The target was a glyoxalase/fosfomycin resistance/dioxygenase domain-containing protein from Echinicola.

Target sequence: MIKINPYLSFDGNCKEAMTYYQHCLGGKLSFMTMADGPMAEETPHEQLTQIMHAELRNGELVLMATDMQGPDGHRPGNDMGIQLIFDDEAEIHQCFDRLAEGGEIFEPVRKQFWGDIFGVLRDKFGKKWQVLLPSNQK

Starting nanobody, numbered sequentially along its chain: QVQLVESGGGLVQAGGSLRLSCVVSGSTPHVLLEGWYRQAPGKQRELVAAIDFLGNTRYVDSVKGRFTISKDNAKKTVYLQMNSLKPEDTADYFCNLFLAERGYKNVWGQGTQVTVSS

All structures and effects on binding described here were computed, not measured in an experiment.

## Step 1: H30N+L54V+Y104P

In the starting binder, H30 (CDR1) touched target M64, L54 (CDR2) touched target M68 and Q69, and Y104 (CDR3) touched target M32 and H53. Swapping in these mutations gave a stronger predicted binder, which became the reference.

N30 now met target H53, V54 added target G70, and P104 traded target H53 for D36. Binder L32 also gained target M32 and M52, so the smaller side chains may have allowed closer seating.

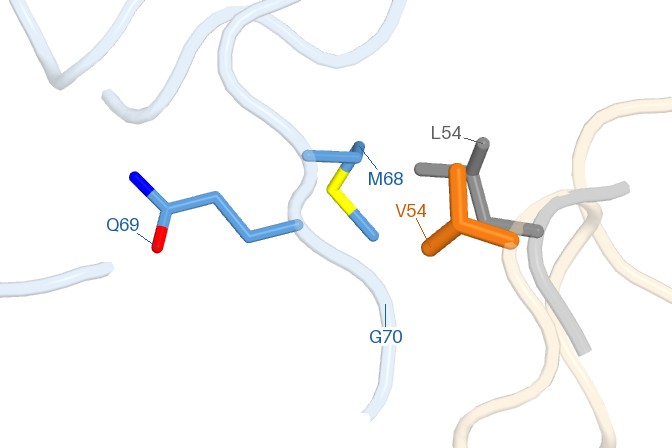
L54V beside target M68, Q69 and G70, with the old side chain gray, the new one orange and target residues blue. Each close-up shows one of several predicted models, with close polar atoms joined by dashes; the text counts only contacts that most of the models share.

## Step 2: V54D+L99K+P104A

V54 lay against the target's M68–G70 loop, L99 (CDR3) grazed target M32, and P104 met target M32 and D36. Predicted binding went down sharply, and the reference stayed.

No reliable bound structure emerged. Burying aspartate's charge against methionine could have been costly, but the mutations were not tested separately.

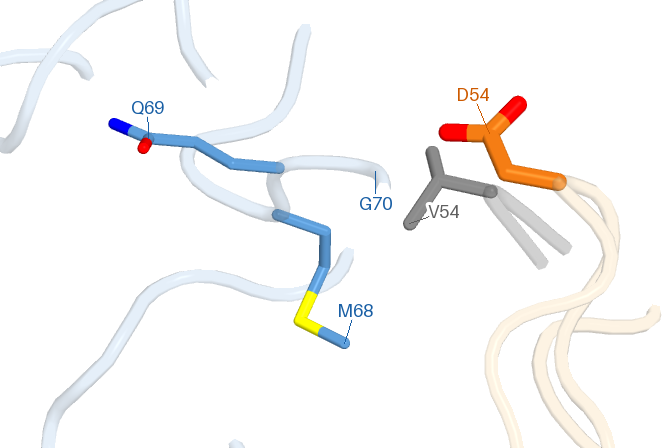
V54D overlaid on the reference pose, near target M68, Q69 and G70.

## Step 3: F53L+F98W+P104G

F53 (CDR2) touched target Y7, T66 and M68. F98 (CDR3) covered target M32, D36–P38 and M52, sharing M32 and D36 with binder P104. Where these mutations were made, modelled affinity slipped, so they were dropped.

L53 kept only target Y7, G104 hardly reached target M32, and W98 found no additional partners. Thinner packing at positions 53 and 104 was a plausible cause.

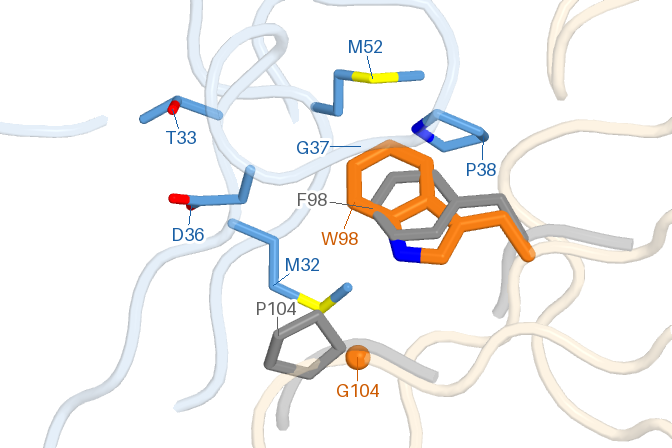
F98W and P104G with target M32, D36, G37, P38 and M52.

## Step 4: L33V+R102A

L33 (CDR1) rested on target P38 and M39, while R102 (CDR3) had no lasting contact. For predicted binding, the pair was essentially inconsequential, and the reference was unchanged.

V33 kept both partners, suggesting that a smaller hydrophobic residue could do leucine's job. Contacts lost elsewhere, including binder Y37 with target P38, apparently mattered little.

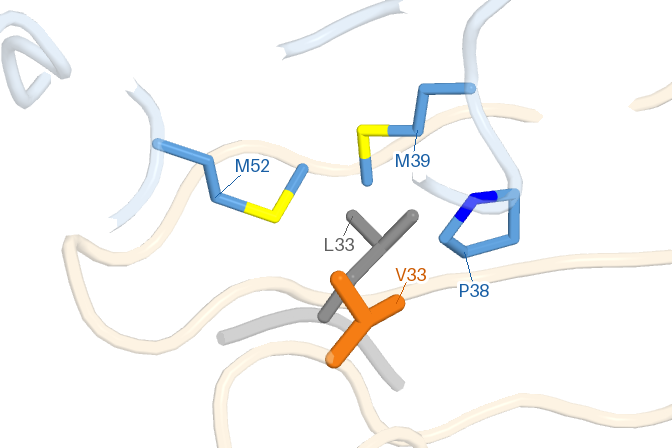
L33V beside target P38, M39 and M52.

## Step 5: L33Y+R58H+N106D

L33 touched target P38 and M39. R58 (CDR2) touched target M39 and hydrogen-bonded to target E42's backbone, while N106 (CDR3) brushed target D36 and P38. With these swaps the binder ended up stronger in the prediction and became the reference.

Y33 extended to target M52, H58 kept M39 but lost the hydrogen bond, and D106 made no stable contact. Aromatic rings pack well against proline and methionine, making Y33 a likely contributor, though it was not isolated.

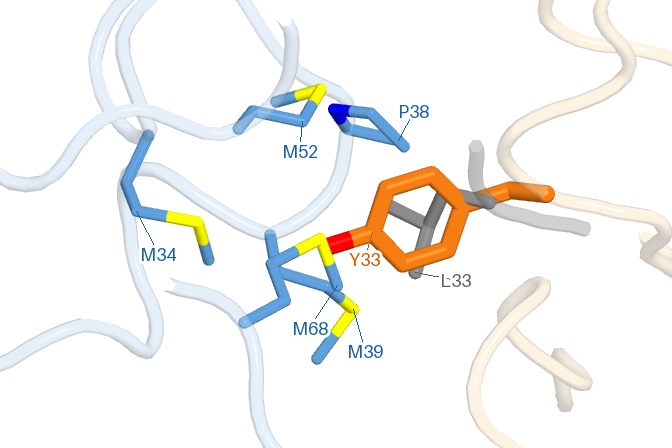
L33Y among target M34, P38, M39, M52 and M68.

## Step 6: Y33L+T57I+P104Y

Y33 spanned target P38, M39 and M52, T57 (CDR2) had no regular partner, and P104 touched target M32. Computed binding went down, and the mutations were discarded.

L33 lost target M52, I57 stayed out of contact, and Y104 regained target H53. Binder L32 also lost target M32. Restoring two starting residues seemed to undo some of the earlier packing.

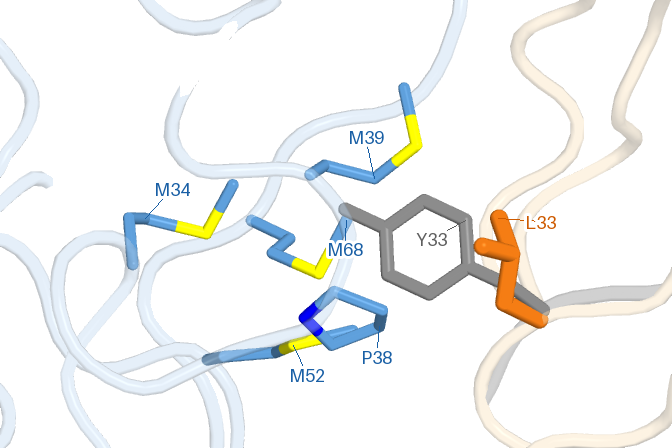
Y33L near target P38, M39 and M52.

## Step 7: L32Q+F53I+A100N

L32 (CDR1) sat against target M32, M52 and H53, F53 against target Y7, T66 and M68, and A100 (CDR3) against target H53. With these mutations in place, predicted affinity fell steeply, and the reference stood.

The binder could not be placed with confidence. A polar amide at position 32 may have suited the methionines poorly, and isoleucine lacked F53's flat ring.

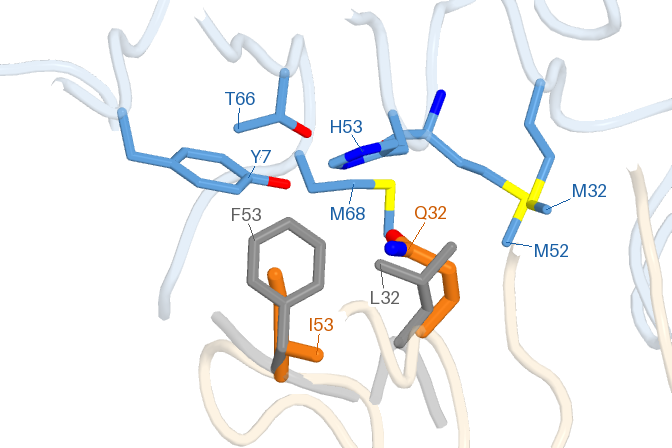
L32Q and F53I with target Y7, M32, M52, H53, T66 and M68.

## Step 8: N30K+G103D+P104M

N30 contacted target H53 and M64. In CDR3, G103 skimmed target M32 and P104 rested on it. For modelled binding, this combination was harmful and was not kept.

K30 shifted to target Y7, while neither D103 nor M104 held a steady contact. Glycine and proline strongly influence backbone shape, so replacing both may have drawn the loop away.

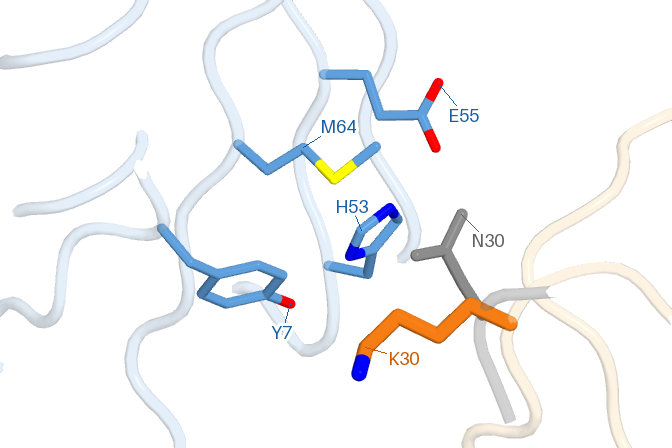
N30K near target Y7, H53, E55 and M64.

## Step 9: V54Q+F98K+P104L

V54 lined target M68–G70, F98 covered target M32, G37, P38 and M52, and P104 touched target M32. These swaps left a much weaker predicted binder, which was set aside.

Q54 gained a hydrogen bond to target M68's backbone, and L104 added target D36 and M52. However, K98 kept only target P38. Exchanging a ring for a charge on this hydrophobic patch probably outweighed the gains.

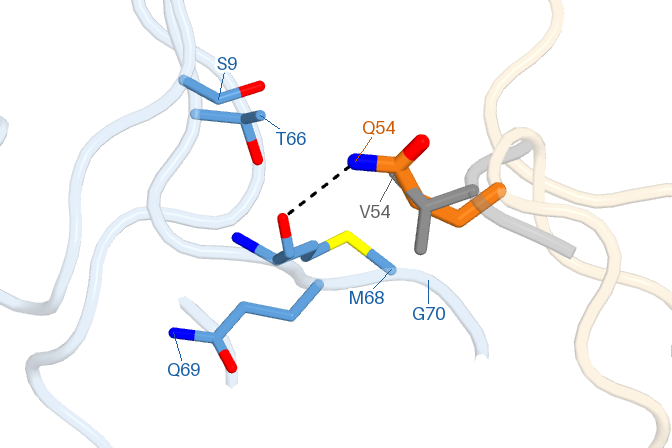
V54Q beside target M68, Q69 and G70.

## Step 10: N56Y+P104V

N56 (CDR2) hydrogen-bonded to target Q69's backbone and touched G70, while P104 met target M32. Expected binding dropped a long way, leaving the reference in place.

There was no dependable pose to inspect. Tyrosine may have been too bulky to reproduce asparagine's hydrogen bond, and losing proline could also have contributed.

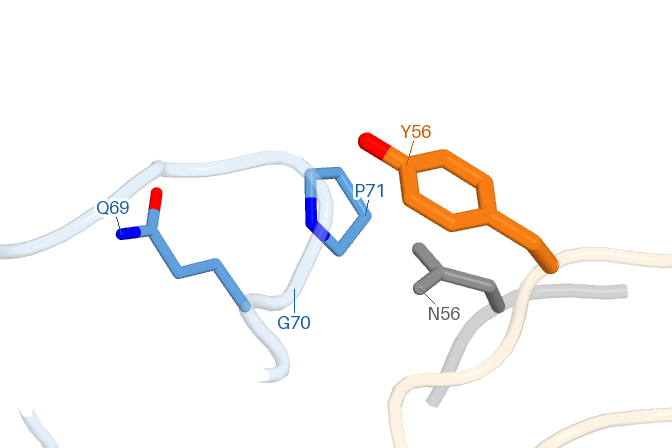
N56Y next to target Q69, G70 and P71.

## Step 11: L32I+F98I+A100P

Binder L32 and F98 shared target M32 and M52, with F98 also reaching G37 and P38. L32 and A100 both touched target H53. Where these mutations were made, computed affinity plunged, and none was retained.

The bound arrangement was uncertain. All the replacements were hydrophobic, which suggested that side-chain shape or backbone geometry mattered too.

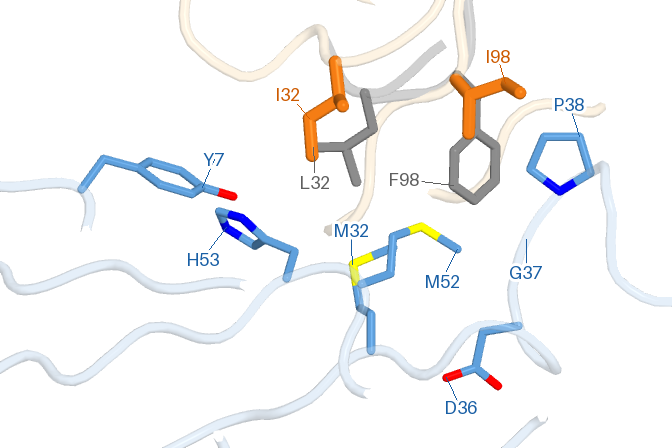
F98I and L32I overlaid on the reference pose, with target M32, P38, M52 and H53.

## Step 12: Y33L+F53W

Y33 lay on target P38, M39 and M52, and F53 on target Y7, T66 and M68. For predicted binding, the pair was very harmful and was rejected.

L33 lost target M52, and W53 lost target M68 despite its size. Binder E101 gained a salt bridge to target R57. Binder R102 gained a backbone hydrogen bond to target E55 but approached the like-charged R57. The new polar contacts apparently could not replace the methionine packing.

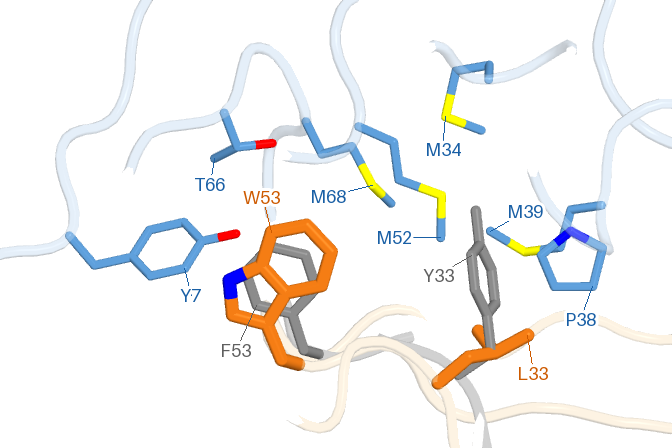
F53W and Y33L with target Y7, P38, M39, M52, T66 and M68.

## Step 13: L99M+R102G

In CDR3, L99 only grazed target M32, and R102 had no persistent partner. Swapping in this pair produced a stronger predicted binder, the new reference.

M99 still only grazed target M32 and G102 had no steady partner, so their contacts did not explain the gain. A change in loop flexibility was one possibility.

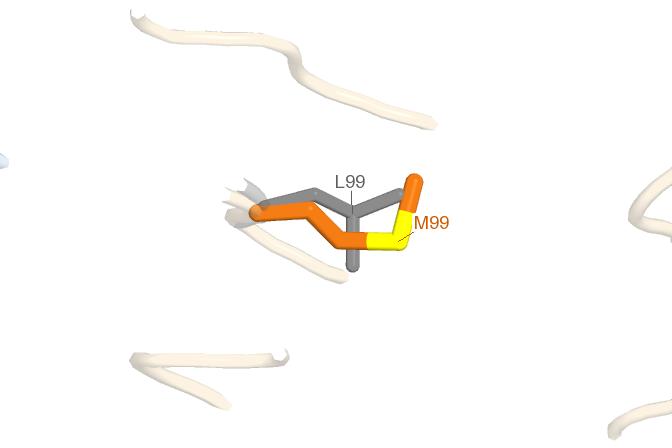
L99M, with no target residue close enough to be drawn.

## Step 14: Y33L+V54L+M99L

Y33 now reached target M68 as well as P38, M39 and M52. V54 lined target M68–G70, and M99 brushed target M32. Modelled binding went down greatly, and the reference held.

L33 lost target M68, L54 kept valine's partners, and L99 lost its faint contact. Reduced packing at position 33 may have contributed, but these modest changes did not fully explain so large a drop.

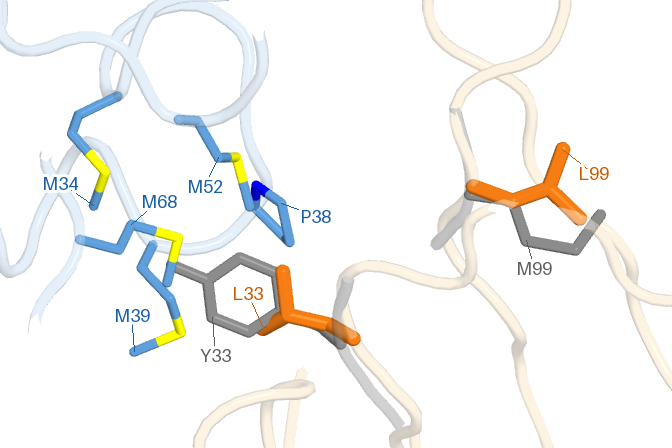
Y33L and M99L with target P38, M39, M52 and M68.

## Step 15: Y33H+F53W+V54L

Binder Y33, F53 and V54 all converged on target M68, alongside their other partners. With these mutations, predicted affinity fell far below that of the reference, which was kept.

None of the replacements touched target M68 except L54, which lost target G70. H33 also lost target M39. Aromatic character alone was apparently insufficient without the matching size and shape.

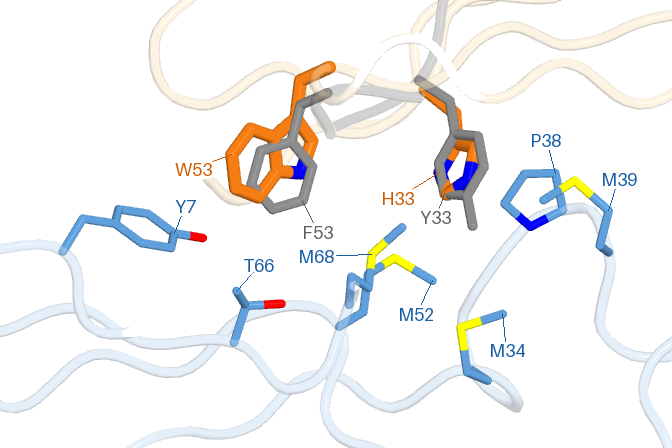
Y33H and F53W with target Y7, P38, M39, M52, T66 and M68.

## What the predictions favored

The best design came from step 13 and carried H30N+L33Y+L54V+R58H+L99M+R102G+Y104P+N106D. Its predicted binding was far better than the starting nanobody's, with moderate confidence in the modelled interface.

Final sequence: QVQLVESGGGLVQAGGSLRLSCVVSGSTPNVLYEGWYRQAPGKQRELVAAIDFVGNTHYVDSVKGRFTISKDNAKKTVYLQMNSLKPEDTADYFCNLFMAEGGPKDVWGQGTQVTVSS

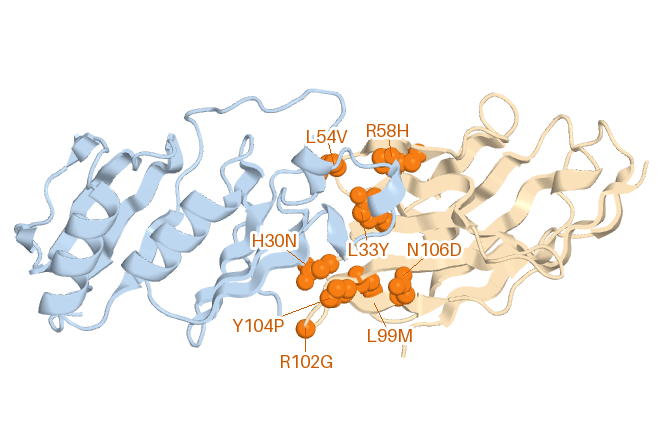
The final complex, with the target pale blue, the binder pale orange and side chains that differ from the start as orange spheres.

The predictions favored closely fitted packing on a methionine-rich surface, although grouped mutations left each position's preference an inference. The core used binder leucine 32 and phenylalanine 98 on target M32 and M52, tyrosine 33 across target P38, M39, M52 and M68, and phenylalanine 53 on target Y7, T66 and M68. Around it, the preferred binder had compact valine 54 on the target's M68–G70 loop, asparagine 56 bonding to that loop's backbone, and proline 104 on target M32.

The predictions argued against combinations that put charge at binder positions 54 or 98, made position 32 polar, resized the rings at 33, 53 or 98, or replaced N56 or P104. New hydrogen bonds and a salt bridge did not rescue designs that gave up core methionine contacts.